The target is D-ribose pyranase from Thermotoga petrophila.

Target sequence: MKRVGILNSTISEMVANMGHTDMLAIVDMGFPIPDGAKKVDLVVDKGKPGLLEVVEVILKELEVEKIILAEEMNEKNPETRDLLINLVGKNNSNVKIEFVPHEEFKKISRTSKGFVRTGADRPYSNVILVSGVIF

Starting binder sequence: GPPDRFTFEINYGNKEGREEMKKSFKEYLKRYRKKGKLSKGEKDDIKATYKLYKRLLKEGEELEKQ

Predicted complex (target, then binder):
Amino acid sequence: MKRVGILNSTISEMVANMGHTDMLAIVDMGFPIPDGAKKVDLVVDKGKPGLLEVVEVILKELEVEKIILAEEMNEKNPETRDLLINLVGKNNSNVKIEFVPHEEFKKISRTSKGFVRTGADRPYSNVILVSGVIF
Amino acid sequence: GPPDRFTFEINYGNKEGREEMKKSFKEYLKRYRKKGKLSKGEKDDIKATYKLYKRLLKEGEELEKQ
């Protein structure tokens, strides 16, 4: 059996198929995922799993060059923003943080390789992970 | 990215990175200046983003001194 890394088979496959600038959207329980999009629904209950614990697992194996956040998060959910920036920065000093209006966030997310739905229930608890390169 | 998005490098202890962040915040504000009328929500979002921006500048200066 897999010993380490992303143990979820669908998420692991999504990450393995991502090239430079490909995107993965990690979203809260209320986010409007488009019909026909590739979706991994992890929700067990409100707040379960949380946004940060899902992102932490994905960052084990995804090289990230940029994350995209809703700018409304700066007013409505600065605590999650700060924790997320800290999480991403622990292991990579070359990551860009980009803020966009939530309506633009939704538009950008439509071009992602897929969506991972979390149980996050705090306002704007969404992030787009943009793949970098390892070379 | 688009010039009207606030963007910064996570390693903002670097002086060049802080100068790029200043440029990015200035371009972000241009978007709202061109719009003219702002909703309360937009004003609140700009205030919160400015608060973050000021904090990052101060933290970056502190990190550079270390």
């Amino acid at each position: 059996m897999k010993r380490v890394g992303i143990l979820n088979s669908t998420i692991s496959e999504m990450v393995a198929n991502m090239g430079h600038t490909d995107m993965l959207a990690i979203v809260d329980m209320g986010f409007p995922i488009p019909d026909g999009a590739k979706k991994v629904d992890l929700v067990v209950d409100k707040g379960k799993p949380g946004l940060l614990e899902v992102v932490e697992v994905i960052l084990k194996e995804l090289e990230v060059e940029k994350i995209i956040l809703a700018e409304e998060m700066n007013e409505k959910n600065p605590e999650t923003r700060d924790l997320l920036i800290n999480l991403v920065g622990k292991n990579n000093s070359n990551v860009k943080i980009e803020f966009v209006p939530h309506e633009e966030f939704k538009k950008i997310s439509r071009t992602s390789k897929g969506f991972v739905r979390t149980g996050a229930d705090r306002p704007y608890s969404n992030v787009i992970l943009v793949s970098g390169v390892i070379f | 990215g688009p010039p009207d998005r606030f963007t910064f490098e996570i390693n903002y202890g670097n002086k060049e990175g802080r100068e790029e962040m200043k440029k990015s915040f200035k371009e972000y504000l241009k978007r709202y200046r061109k719009k003219g009328k702002l909703s309360k929500g937009e004003k609140d979002d700009i205030k919160a983003t400015y608060k973050l921006y000021k904090r990052l500048l101060k933290e970056g200066e502190e990190l550079e001194k270390q």

All structures and binding effects described here are predicted by computation, not measured.

Problem: The starting binder is the first baseline. Its strand residue Phe8 packs against target Ile97 and pairs with that residue's backbone, while loop residue Asn11 grazes target Ser93. What do the mutations Phe8Met and Asn11Ser do together?

Solution: They are predicted to weaken binding greatly. The binder shifts, Met8 replaces Phe6 as the backbone partner of target Phe99, and Ser11 only brushes the target. The strand seems to slip out of register, though neither mutation can be blamed alone.

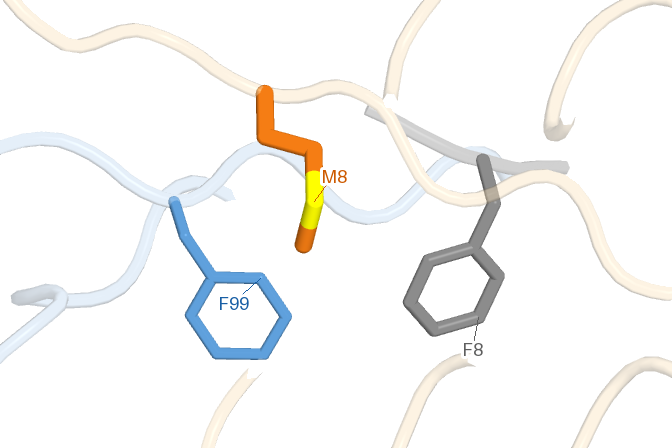
Phe8Met near target Phe99, with the old binder overlaid on the new pose (old side chain gray, new orange, target blue). Throughout, dashed lines are the polar contacts of just the one model drawn; the text goes by what most predictions agree on, which may be fewer bonds.

Problem: Binder Glu9, on the same strand, rests against target Lys96. How does Glu9Val fare?

Solution: Predicted binding is about the same, and the baseline stays. Val9 touches target Asn94 instead, suggesting that the acid is dispensable.

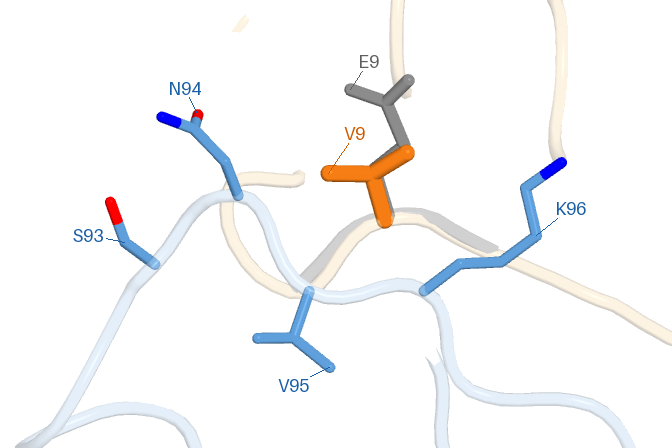
Glu9Val with target Asn94 and Lys96.

Problem: Binder Asn11 hardly reaches target Ser93. What follows from Asn11Tyr?

Solution: The mutation is predicted to diminish binding sharply. Tyr11 meets target Asn94 and Lys96, but the binder moves and its Phe6 loses target Phe99. The new contacts apparently come at the expense of strand pairing.

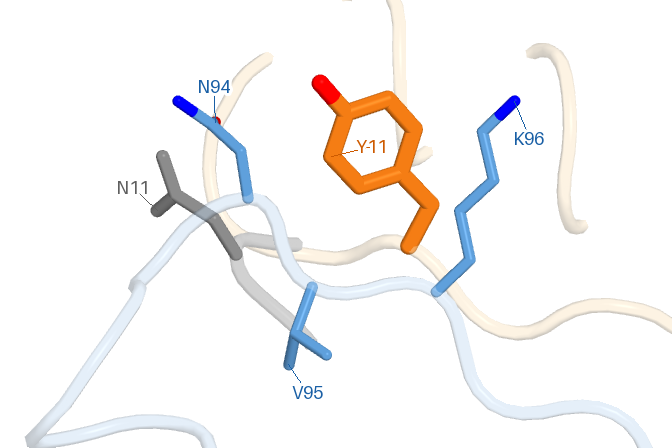
Asn11Tyr with target Asn94, Val95 and Lys96, the old binder overlaid on the new pose.

Problem: Binder loop residue Ile10 nestles among target Ile85, Val88, Gly89, Ser93 and Val95, pairing with the Val95 backbone. On the binder's second helix, Asp44 touches target Glu75 and Thr49 hydrogen-bonds to target Asn74. What happens with Ile10Tyr, Asp44Lys and Thr49Gln?

Solution: This combination is predicted to weaken binding severely. No reliable pose emerges, so the new contacts are unknown. Tyrosine may fit the Ile10 pocket poorly, but this trial does not isolate it.

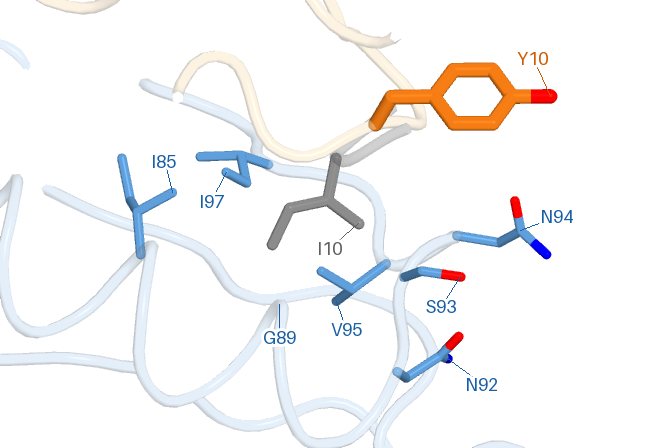
Ile10Tyr with target Ile85, Gly89, Val95 and Ile97.

Problem: On the binder's second helix, Asp45 touches target Glu72 near Glu71, and Leu52 lies against target Arg81 and Phe99. What if Asp45Ile and Leu52Phe accompany the pocket mutation Ile10Tyr?

Solution: Together they are predicted to diminish binding greatly. In a shifted pose, Ile45 touches target Glu71 and Phe52 adds target Ile85 and Ile97, but Tyr10 has no stable contact. Losing that anchor is a plausible cause, though the other mutations may contribute.

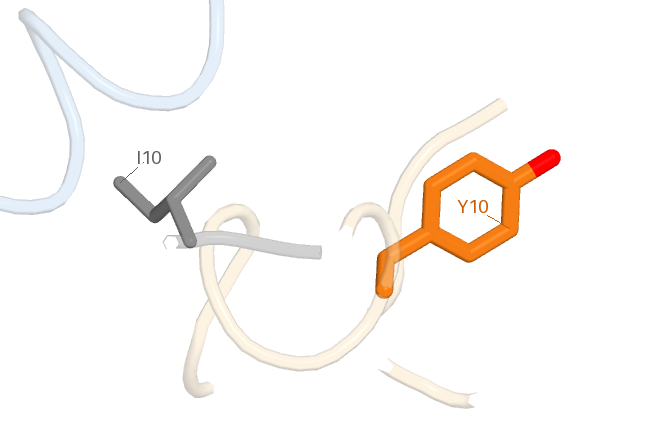
Ile10Tyr, the old binder overlaid on the new pose, with no target residue near enough to draw.

Problem: Binder strand residue Phe6 both packs against target Phe99 and hydrogen-bonds to its backbone. What does Phe6Met do?

Solution: It is predicted to weaken binding substantially. Met6 keeps the backbone bond but loses the packing, and binder Phe8 stops packing against target Ile97. A flexible side chain probably seats the strand less well than a flat ring.

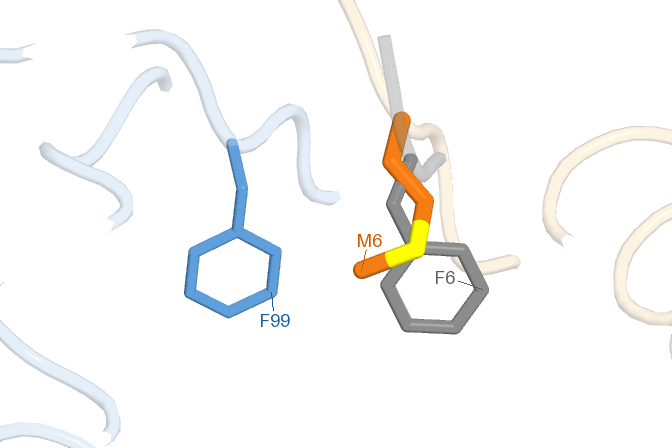
Phe6Met beside target Phe99.

Problem: Binder Ile10 occupies the pocket lined by target Ile85, Val88 and Val95. How does its isomer fare in Ile10Leu?

Solution: The swap is predicted to diminish binding sharply, and the binder cannot be placed with confidence. Leucine is similarly hydrophobic but branches farther from the backbone, so shape probably matters here.

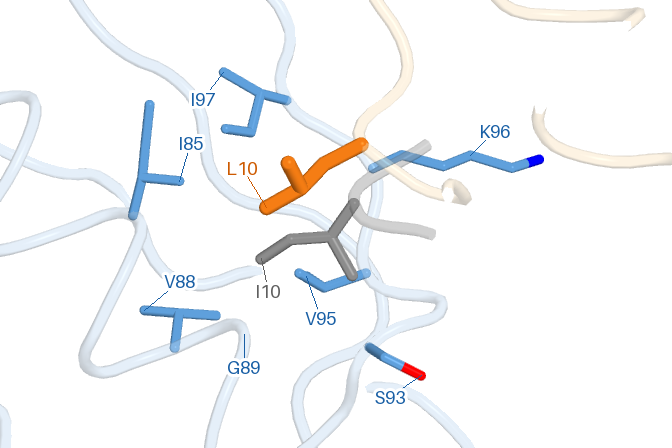
Ile10Leu with target Ile85, Val88 and Val95.

Problem: Binder loop residue Arg5 touches target Glu98 and Val100, forming a salt bridge with the former. What comes of Arg5Lys?

Solution: Predicted binding barely moves, so the baseline keeps arginine. Lys5 loses target Val100 but preserves the salt bridge, which may be why it can stand in.

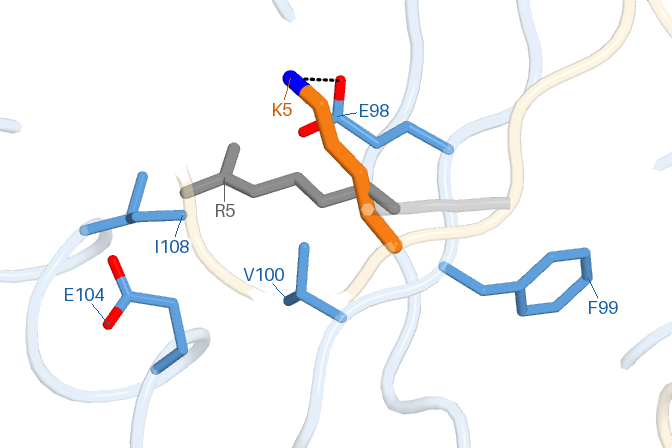
Arg5Lys with target Glu98 and Val100.

Problem: Binder strand residue Thr7 lies against target Lys96 and Glu98. What is the effect of Thr7Val?

Solution: Binding is predicted to hold steady, leaving the baseline in place. Valine has a similar shape and touches the same residues, so the hydroxyl seems unnecessary.

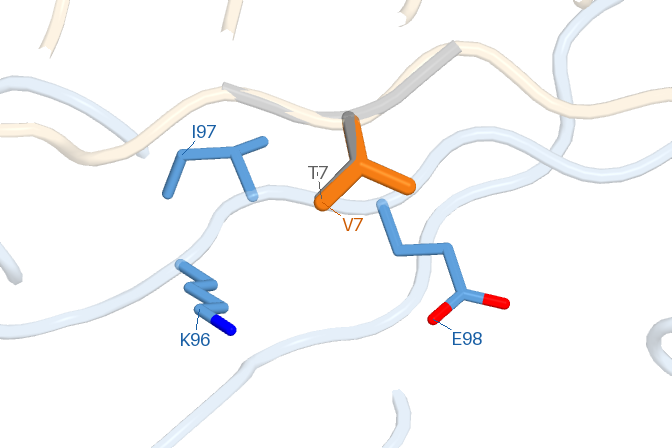
Thr7Val with target Lys96, Ile97 and Glu98.

Problem: Binder Asp44 sits against target Glu75, another negative charge. What does Asp44Lys do alone?

Solution: It leaves predicted binding essentially unchanged and is not kept. Lys44 still touches the glutamate but forms no salt bridge, suggesting that charge matters little here.

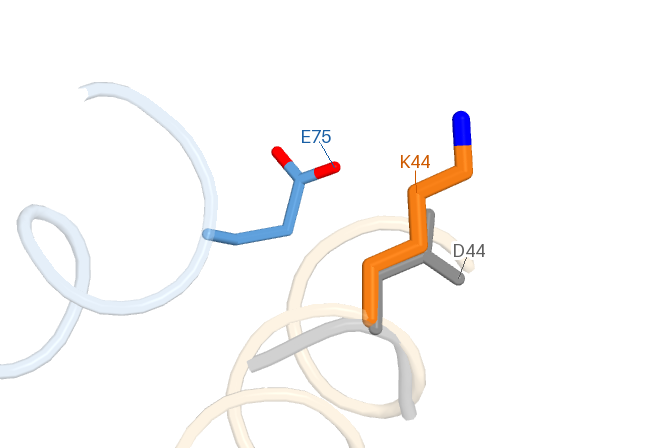
Asp44Lys beside target Glu75.

Problem: Binder Arg5 offers target Glu98 a countercharge and also touches target Val100. How does Arg5Tyr compare?

Solution: It is predicted to strengthen binding and becomes the baseline. Tyr5 gives up the salt bridge but lies across target Glu98, Val100 and Pro101. Broader packing by the ring may outweigh the lost charge pair.

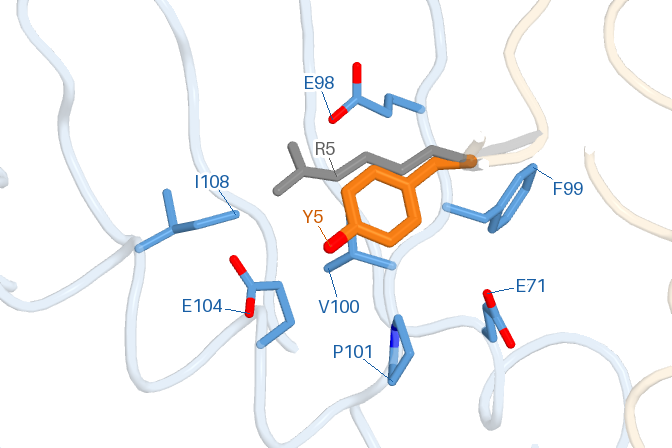
Arg5Tyr with target Glu98, Val100 and Pro101.

Problem: Binder Tyr5 now covers those three residues, while Gly17, in the first helix, has no stable target contact. What do Tyr5Arg and Gly17Asn do?

Solution: The pair is predicted to boost binding slightly, and both are carried forward. Arg5 forms salt bridges with target Glu98 and Glu104, while Asn17 makes no lasting contact. Only Gly17Asn separates this design from the start, so it appears helpful, although its own contacts do not explain why.

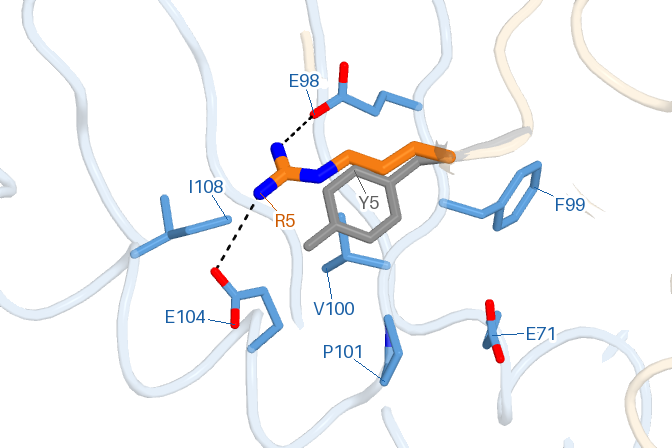
Tyr5Arg with target Glu98, Val100 and Glu104.

Problem: Binder Arg5 bridges to target Glu98 and Glu104, binder Phe6 pairs with target Phe99, and binder Ile10 fills its pocket. What results from Arg5His, Phe6Met and Ile10Gln?

Solution: They are predicted to weaken binding drastically, with no dependable pose. Phe6Met was already harmful alone, and polar glutamine probably suits the largely nonpolar pocket badly, but their shares cannot be separated.

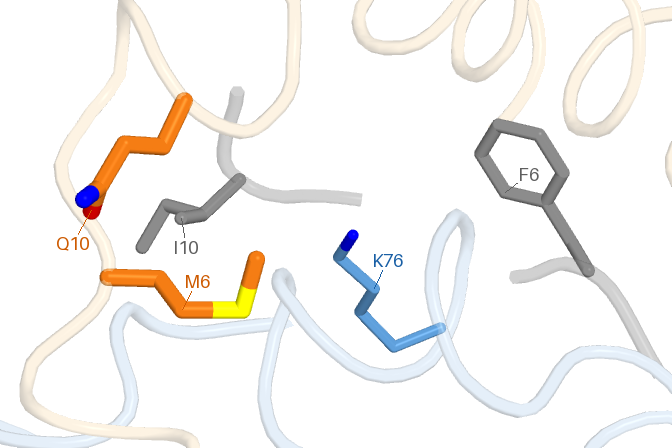
Ile10Gln and Phe6Met with target Lys76, the old binder overlaid on the new pose.

Problem: Binder loop residue Asp4 has no stable contact, Phe8 pairs with target Ile97, and binder Asp45 presses against the like-charged target Glu72. How do Asp4Pro, Phe8Tyr and Asp45Ile fare?

Solution: The trio is predicted to strengthen binding and enters the baseline. Pro4 packs against target Pro101, Tyr8 preserves the strand contacts, and Ile45 touches target Glu71 and Glu72. Salt bridges to target Glu71 and Glu104 are lost. Replacing acids with nonpolar groups near an acidic surface may help, but no single mutation earns the credit.

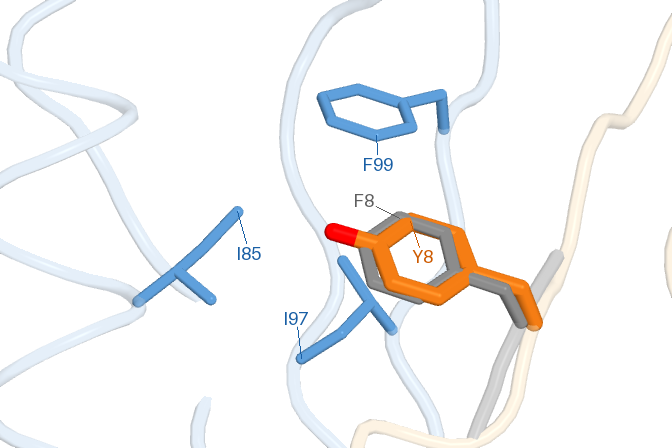
Phe8Tyr with target Ile85, Ile97 and Phe99.

Problem: Binder Tyr8 touches target Ile97, binder Glu9 meets target Lys96, and binder Ile45 rests on target Glu71 and Glu72. What do Tyr8Phe, Glu9Asn and Ile45Val change?

Solution: Predicted binding stays level, and none is kept. Phe8 and Val45 retain their predecessors' contacts, while Asn9 hydrogen-bonds to target Asn94. Similar side chains seem acceptable at positions 8 and 45.

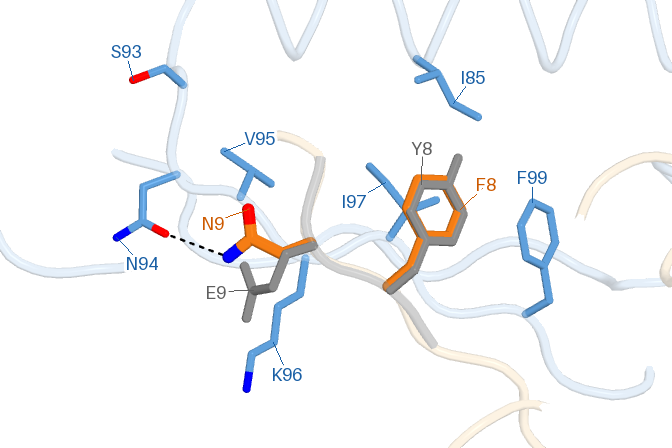
Tyr8Phe and Glu9Asn with target Asn94, Lys96 and Ile97.

Problem: Binder Tyr8 and Asp44 touch target Ile97 and Glu75 respectively, while Gly60, in the binder's second helix, has no lasting contact. What about Tyr8Phe, Asp44Lys and Gly60Ala?

Solution: No appreciable change in binding is predicted, so the baseline stands. Phe8 and Lys44 keep the same partners, and Ala60 gains none. Again, the hydroxyl at position 8 appears optional.

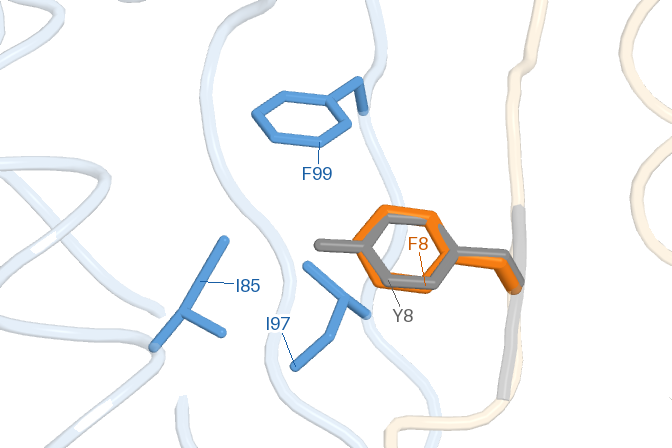
Tyr8Phe with target Ile85, Ile97 and Phe99.

Problem: From the binder's helices, Tyr32 and Thr49 hydrogen-bond to target Glu71 and Asn74 respectively, and binder Leu52 touches target Arg81 and Phe99. What follows from Tyr32Lys, Thr49Gln and Leu52His?

Solution: These mutations are predicted to diminish binding greatly, and the pose becomes uncertain. Disrupted hydrogen bonds or poorer nonpolar packing could be responsible, but this trial cannot distinguish them.

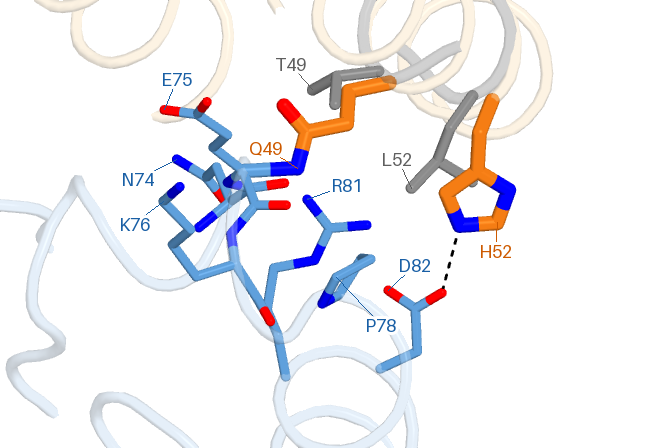
Thr49Gln and Leu52His with target Asn74, Glu75 and Arg81, the old binder overlaid on the new pose.

The best design overall carries Asp4Pro, Phe8Tyr, Gly17Asn and Asp45Ile, which together are predicted to strengthen binding greatly over the start.

Final binder sequence: GPPPRFTYEINYGNKENREEMKKSFKEYLKRYRKKGKLSKGEKDIIKATYKLYKRLLKEGEELEKQ

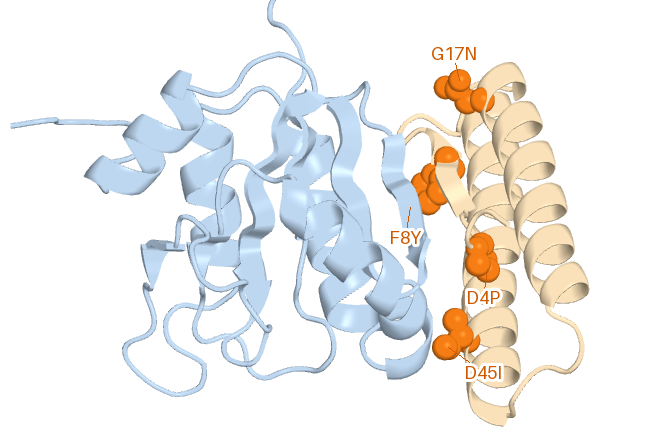
The final complex, with the target pale blue, the binder pale orange and side chains that differ from the start as orange spheres.

The predictions favor a binder whose positions 6, 8 and 10 pair with the backbones of target Phe99, Ile97 and Val95. The preferred side chains are phenylalanine at 6, phenylalanine or tyrosine at 8, and isoleucine at 10. Binder position 5 accepts a positive charge or a tyrosine ring, while 7, 9 and 44 tolerate the single mutations tried.

They also favor binder Asn17 and, on evidence from combined mutations only, Pro4, a branched nonpolar residue at 45, and keeping Tyr32, Thr49 and Leu52. They argue against methionine at 6, tyrosine at 11, methionine at 8 combined with serine at 11, and replacing Ile10, even with leucine.